Designing a Minibinder for a Bacterial Sulfurtransferase

How can a helical binder grip a surface that mixes oily side chains with many acidic ones? That is the problem posed by this site on a sulfurtransferase from Pseudomonadota: nonpolar groups need close-fitting cover, while carboxylates need water or polar partners.

Target sequence: MERYMTRQFNIDGKVIETNEQGFLCNLDDWSEAFAEALAKEEGIKLFVDHWELIGYFREYYEEHQKCPTMHTMVVTLGKGKGDQFHDQKAYEQHIYSLFHTDPVHELCKLAGLPMPPPDT

Starting binder, 91 residues: QKKAKKLAKKAEELKKQIEELLKKMVREERLFKKKRKKKQKALKGKKDPKKAKKILKRHEKRFLTYMKPIIRFLREYVEEYKEVLKALAKQ

Computed backbone of the complex, before any changes:
Amino acid sequence: MERYMTRQFNIDGKVIETNEQGFLCNLDDWSEAFAEALAKEEGIKLFVDHWELIGYFREYYEEHQKCPTMHTMVVTLGKGKGDQFHDQKAYEQHIYSLFHTDPVHELCKLAGLPMPPPDT
Amino acid sequence: QKKAKKLAKKAEELKKQIEELLKKMVREERLFKKKRKKKQKALKGKKDPKKAKKILKRHEKRFLTYMKPIIRFLREYVEEYKEVLKALAKQ
């Protein structure tokens, strides 16, 4: 039984618990409202591009039982964005600009998924 | 004068954001329809109809997941734009 401190978020009258970093203790507790609350505490405002990435991570995890890599995300989502980004590197740089630190780590957290391995 | 100029600038910013979201919506719908036709064609001759149905349903779910925030932000910006225009009319 875990004895470490957890963080608590009040989401629509329900108390939702995470570890100290913000990863959900129970993945079934995820909601869009939770993602908004977590982002707010991290000083990130979630716009359309963030929600596209969060949705992709949740669907990828449902299918693969792991979070996507940065490369997989850039290649998969970058298709069809040639009118906005001249190449995959430009789209990758845009993704890095959406977060303060490692986008994959932050997206797993915001999407209510397990913490990814450090090098993915 | 200063108040009216600030409101006019805000209205122009909101109008631009609304136009960008509308363009994004149209583009995403067009891409979704194109990709759906391609997936349906590729899956029509395949041996596992249950898997084919799951793939098409997942593609539709992803499209709706992406469209939901576009619609949400569009609605929010349109409502804010209306309020800014009302405030300008009182100047």

Every structure here, and every gain, loss or tie, is estimated by computation rather than measured. Each design modifies the current lead, initially the starting binder, and substitutions carry forward only when their design takes the lead.

1. What follows from Ile55→Arg + Pro69→Ile in the binder's second helix? Ile55 has no consistent target contact, and Pro69 rests on target Trp51. Result: the pair is predicted to improve binding and becomes the current lead. Arg55 meets target Glu62, and Ile69 keeps the Trp51 contact. The binder shifts, trading several salt bridges for others, including its Lys24 to target Glu52 and its Lys39 to target Glu63. Added positive charge and a helix freed of proline may both help.

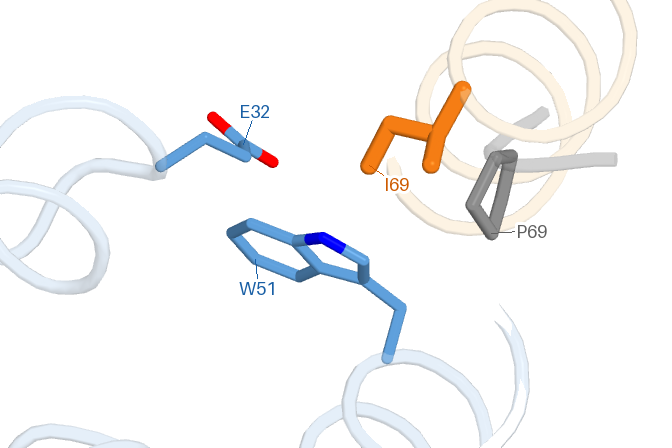
Pro69→Ile beside target Glu32 and Trp51, with the old side chain gray, the new one orange and target residues blue. Only one of the repeated predictions is pictured each time, with dashes for its possible hydrogen bonds; the text goes by what most predictions agree on, which may be fewer bonds.

2. What about Arg55→Tyr + Arg58→Glu? Binder Arg55 lies against target Glu62, with which binder Arg58 forms a salt bridge. Result: predicted binding is essentially unchanged, so the lead stays. Tyr55 contacts Glu62 and hydrogen-bonds to target Glu63, while Glu58 only grazes Glu62. The new contacts may offset the lost bridge.

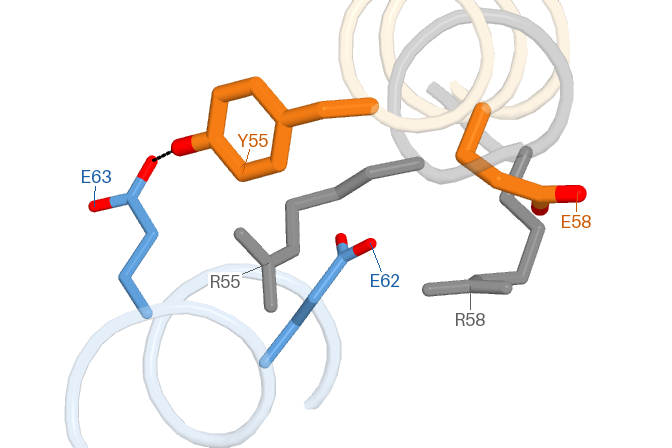
Arg55→Tyr + Arg58→Glu with target Glu62 and Glu63.

3. How does Arg27→Thr + Tyr66→Lys fare? In the first helix, Arg27 hydrogen-bonds to the backbone of target Lys79, near the like charge of Lys81. In the second, Tyr66 lies against target Trp51 and Glu52. Result: this is expected to be a much weaker binder. No reliable placement emerges, so new contacts cannot be read. Lysine may cover tryptophan poorly, and threonine has little reach.

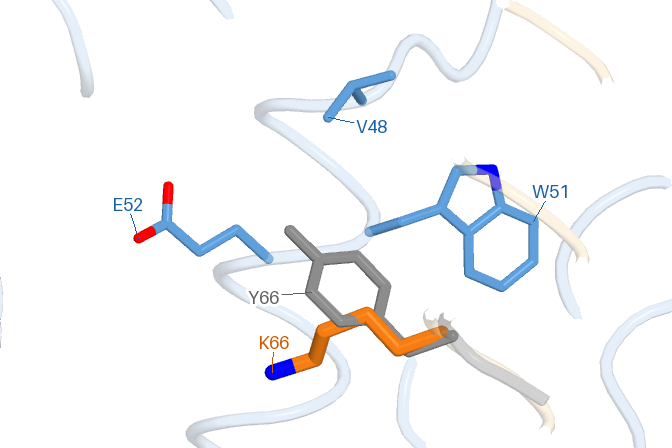
Tyr66→Lys, overlaid on the earlier design's pose, with target Val48, Trp51 and Glu52.

4. What happens with Arg27→Gln + Tyr66→Ile, replacing the same backbone-binding arginine and the ring beside target Trp51 and Glu52? Result: the substitutions are predicted to impair binding. The binder shifts, leaving Ile66 against Glu52 alone and Gln27 brushing target Gln84, while its Leu21 loses target Val48. Isoleucine may lack the ring's breadth, though either substitution could be responsible.

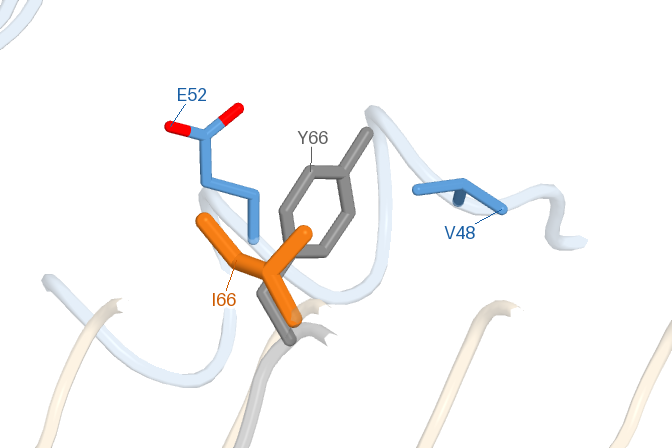
Tyr66→Ile with target Val48 and Glu52, the old binder overlaid on the new pose.

5. What would Thr65→Asp + Phe73→Val do? On the second helix, Thr65 touches target Glu32, and Phe73 nestles against target Phe47 and Val48. Result: a far weaker binder is expected, and its position is uncertain. Aspartate could repel Glu32, and valine offers much less nonpolar surface than phenylalanine.

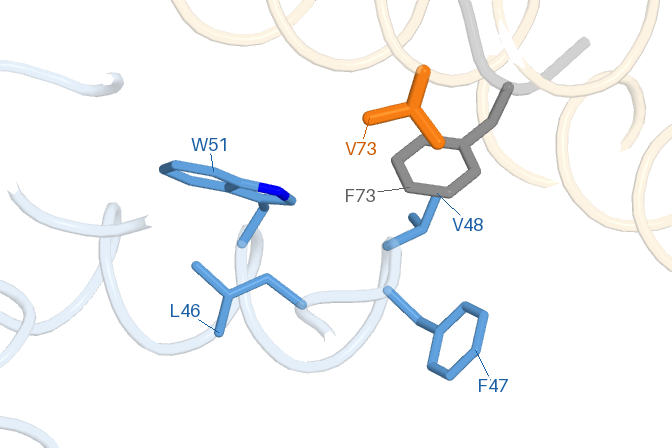
Phe73→Val with target Leu46, Phe47, Val48 and Trp51.

6. Next, what of Leu21→Ile + Phe73→Leu? Leu21, from the first helix, shares target Val48 with Phe73, which also meets Phe47. Result: the pair is predicted to impair binding, with no dependable model of the complex. Both replacements remain hydrophobic, suggesting that shape matters at one or both positions.

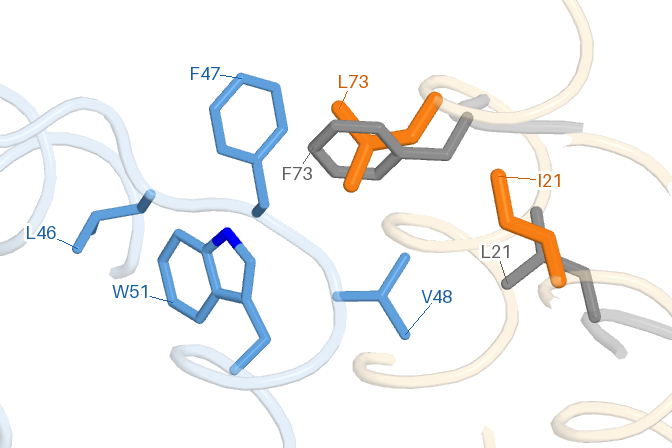
Leu21→Ile + Phe73→Leu with target Leu46, Phe47, Val48 and Trp51.

7. How does the binder respond to Ile69→Leu + Phe73→Met? Ile69 covers target Trp51, one helical turn from where Phe73 covers Phe47 and Val48. Result: this is expected to be a much weaker binder, and it cannot be placed with confidence. Flexible methionine may substitute poorly for a flat ring, although leucine's different branching could contribute.

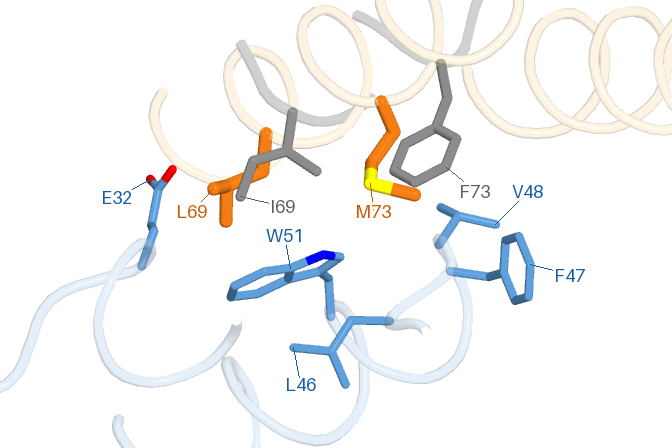
Ile69→Leu + Phe73→Met with target Glu32, Leu46, Phe47, Val48 and Trp51.

8. And Arg27→Tyr + Phe73→Trp? Arg27 bonds to the target's Lys79 backbone, and Phe73 sits on its Phe47 and Val48. Result: these are predicted to impair binding severely, leaving the arrangement unresolved. Tryptophan is aromatic but may be too bulky here; its effect cannot be separated from that of Tyr27.

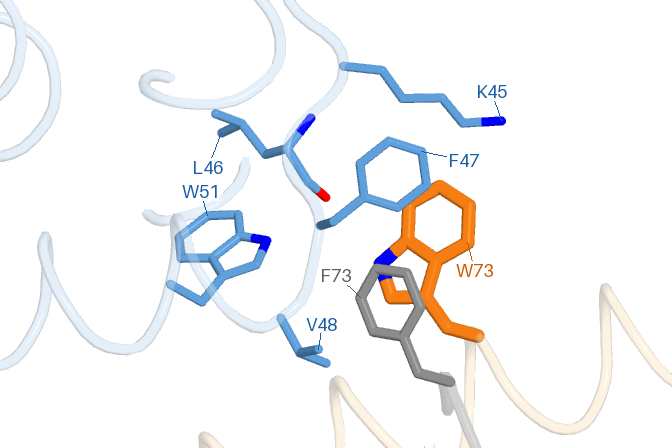
Phe73→Trp with target Lys45, Leu46, Phe47, Val48 and Trp51.

9. What comes of Arg58→Pro + Arg62→Glu? Both binder arginines form salt bridges with target Glu62. Arg62 also pairs with target Glu59, close to the target's own Arg58. Result: a weaker binder is expected. Pro58 touches target Glu62, and the new glutamate touches target Arg58 and Glu59, but neither forms a salt bridge. Losing positive charge probably hurts on this acidic helix, and proline may strain the binder's backbone.

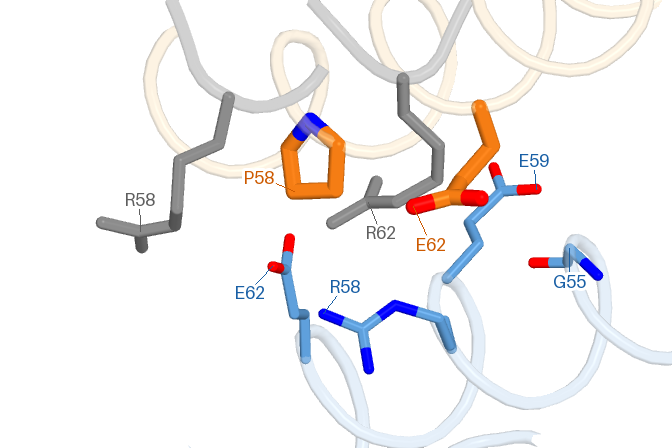
Arg58→Pro + Arg62→Glu with target Gly55, Arg58, Glu59 and Glu62.

10. Where does Arg58→Ala + Phe73→Ile leave the binder? Its Arg58 pairs with target Glu62, and its Phe73 contacts target Phe47 and Val48. Result: the combination is predicted to impair binding, and no trustworthy placement is found. Design 2 gives up Arg58 without a net cost, so the missing ring is the likelier cause.

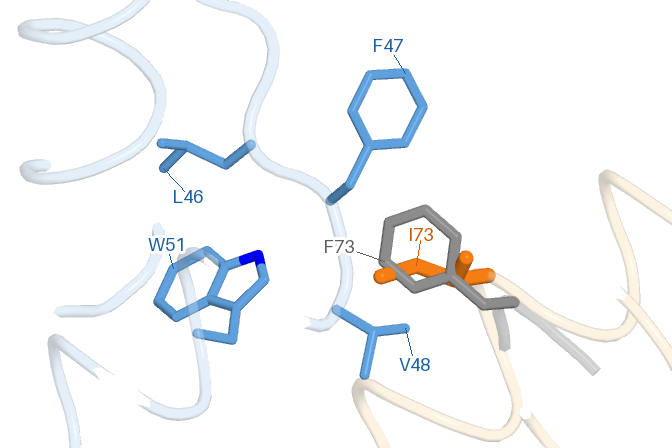
Phe73→Ile with target Leu46, Phe47, Val48 and Trp51.

11. What is the effect of Arg55→Met + Arg62→Lys? Binder Arg55 touches target Glu62, while binder Arg62 bridges to target Glu59 and Glu62. Result: this is expected to be a weaker binder. Met55 finds no lasting partner, and Lys62 pairs only with Glu59. The binder shifts, gaining a bridge to target Asp83 but losing those to Glu52 and Glu63. Arginine's broad charged tip may span neighboring carboxylates better than lysine's.

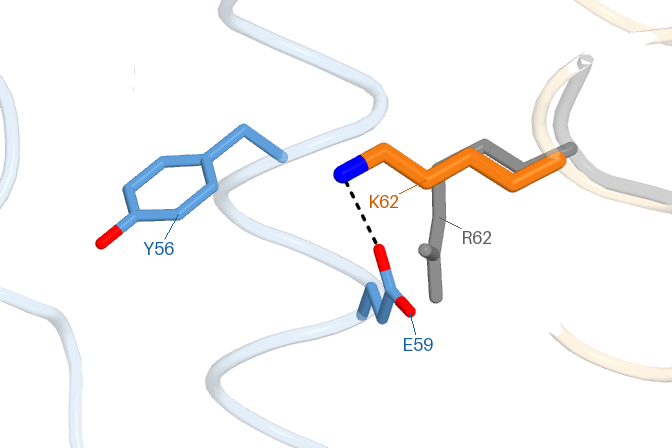
Arg62→Lys with target Tyr56 and Glu59, the old binder overlaid on the new pose.

12. How about Lys24→Leu + Arg62→Gln? In the first helix, Lys24 lies along target Val48 and pairs with Glu52; binder Arg62 pairs with target Glu59 and Glu62. Result: the substitutions are predicted to impair binding. Leu24 scarcely reaches Val48, and Gln62 only skims target Arg58 and Glu62. Neutral side chains cannot replace the salt bridges, which probably explains the loss.

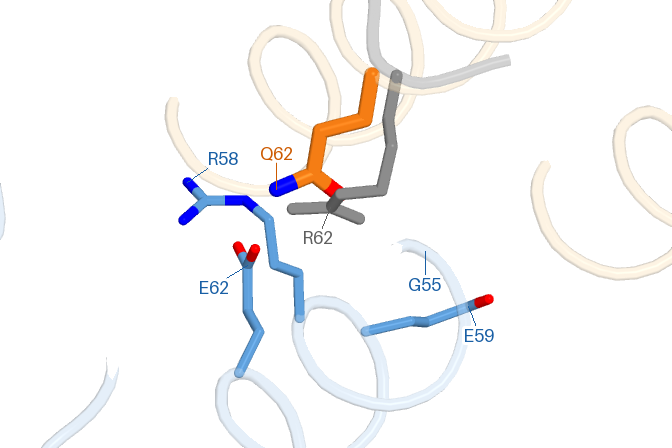
Arg62→Gln with target Gly55, Arg58, Glu59 and Glu62.

13. What does Phe73→Val do alone, at the binder's contact with target Phe47 and Val48? Result: it is predicted to impair binding greatly, again without a credible placement. This substitution is therefore enough to produce a loss like that of design 5, presumably because valine leaves the nonpolar patch poorly covered.

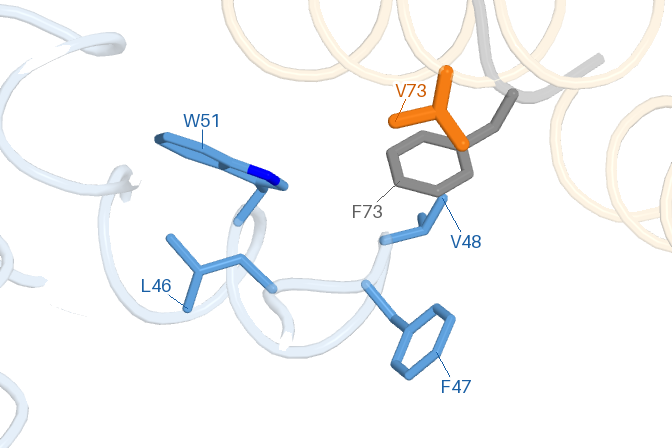
Phe73→Val as a single substitution, with target Leu46, Phe47, Val48 and Trp51.

14. What changes with Glu20→His? This first-helix glutamate hydrogen-bonds to Gln84 in a target loop. Result: a stronger binder is expected, and it becomes the current lead. His20 rests against Gln84 without that hydrogen bond, and binder Arg62 gains close contact with target Glu59. The contacts offer no clear explanation, though shedding negative charge near an acidic target may help.

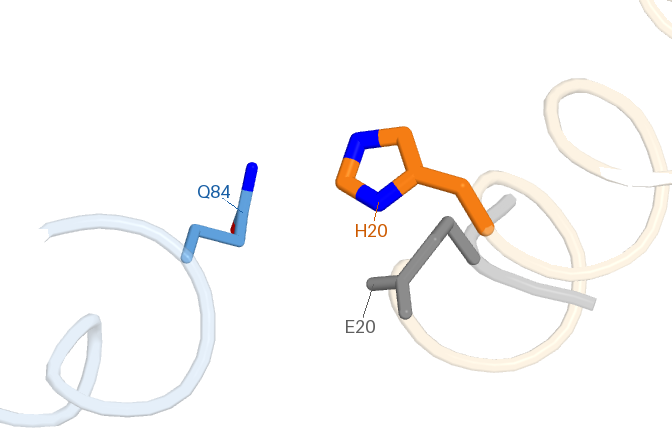
Glu20→His with target Gln84.

15. What would Arg27→Leu + Arg62→Ala bring? Binder Arg27 now hydrogen-bonds to the backbone of target Lys79 and Gly80, while binder Arg62 touches target Glu59 and pairs with Glu62. Result: this is expected to be a weaker binder. Leu27 barely meets target Gly80 and Gln84, and Ala62 barely meets Glu59. Binder His59 gains a hydrogen bond to Glu59, apparently too little to offset the lost polar contacts.

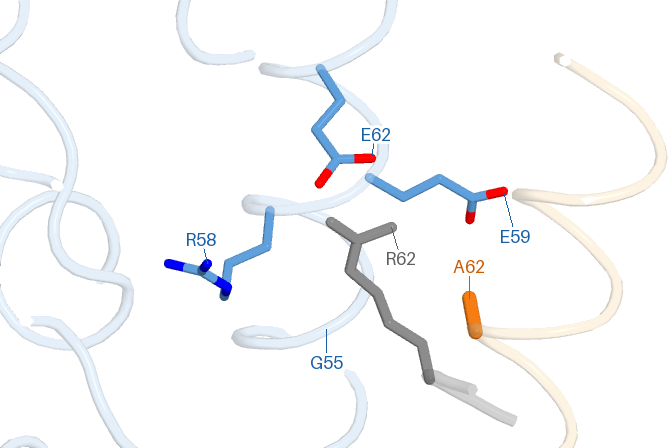
Arg62→Ala with target Gly55, Arg58, Glu59 and Glu62.

16. What happens with Tyr66→Met? In the current lead, this binder ring spans target Val48, Trp51 and Glu52. Result: the substitution is predicted to impair binding sharply. Met66 retains only Glu52, and binder Ile70 loses Val48 as well. A broad ring seems to hold this nonpolar cluster together in a way that lysine, isoleucine and methionine do not.

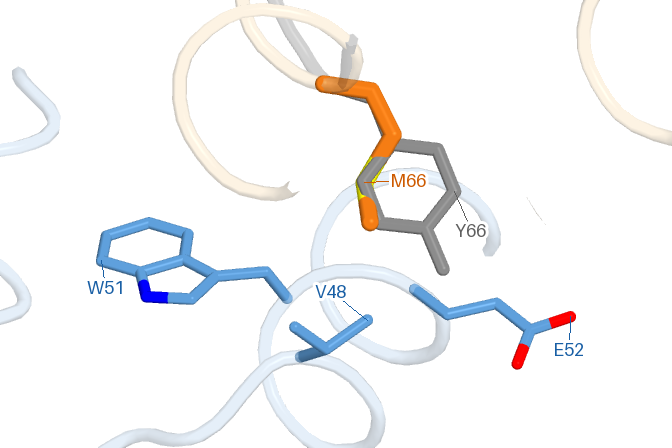
Tyr66→Met with target Val48, Trp51 and Glu52.

17. How does Arg27→Lys + His59→Phe compare? Binder Arg27 bonds to the backbone of target Lys79 and Gly80, near Lys81, and second-helix His59 hardly touches target Glu59. Result: the pair is predicted to improve binding and takes the lead. Phe59 settles against Glu59, Lys27 lightly contacts target Gly80 and Asp83, and binder Arg62 no longer sits near target Arg58. Better packing and less charge repulsion may help, but neither substitution is tested alone.

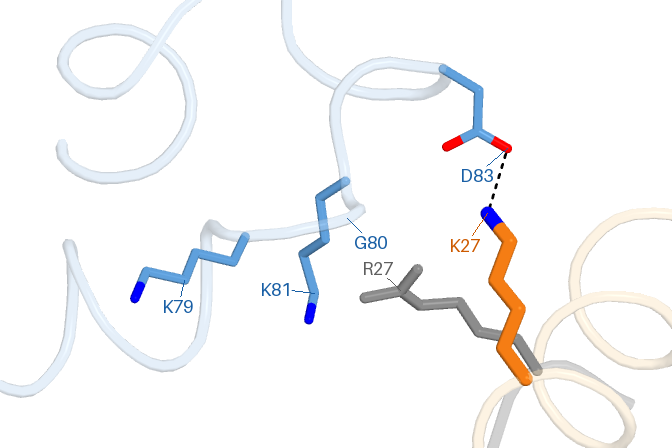
Arg27→Lys with target Lys79, Gly80, Lys81 and Asp83.

The best design overall is design 17, carrying Glu20→His + Arg27→Lys + Ile55→Arg + His59→Phe + Pro69→Ile. It is expected to be a far stronger binder than the start, and its interface is modelled with confidence.

Final sequence: QKKAKKLAKKAEELKKQIEHLLKKMVKEERLFKKKRKKKQKALKGKKDPKKAKKRLKRFEKRFLTYMKIIIRFLREYVEEYKEVLKALAKQ

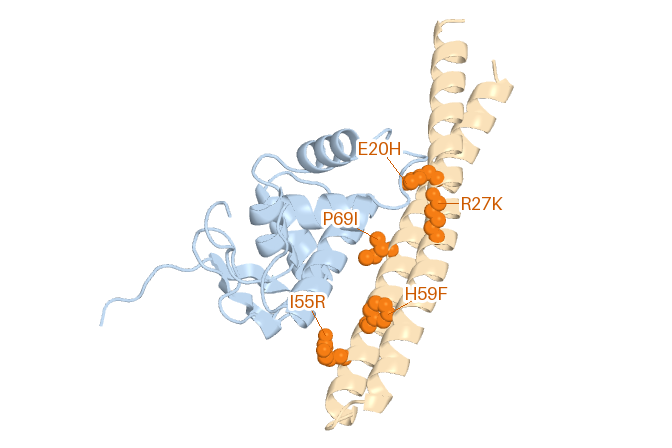
The whole final complex, with the target pale blue, the binder pale orange and side chains that differ from the start as orange spheres.

What does this target want? The predictions favor close cover of its Phe47, Val48 and Trp51 by binder Phe73 and Tyr66, supported by aliphatic Leu21, Ile69 and Ile70. The two rings have the clearest evidence, since replacing either alone brings a large predicted loss.

Around that core, they favor long, positive binder side chains: Lys24 for target Glu52, Lys35 and Lys39 for Glu59 and Glu63, Arg55 and Arg62 for Glu62, and Arg72 for Glu36. Binder Arg58 appears more negotiable. Histidine is preferred to glutamate at binder position 20, while Lys27 and Phe59 are supported only as a pair. The changes to avoid are losing either core ring, swapping Phe73 for tryptophan and replacing Arg62, although those last two are judged only alongside other substitutions.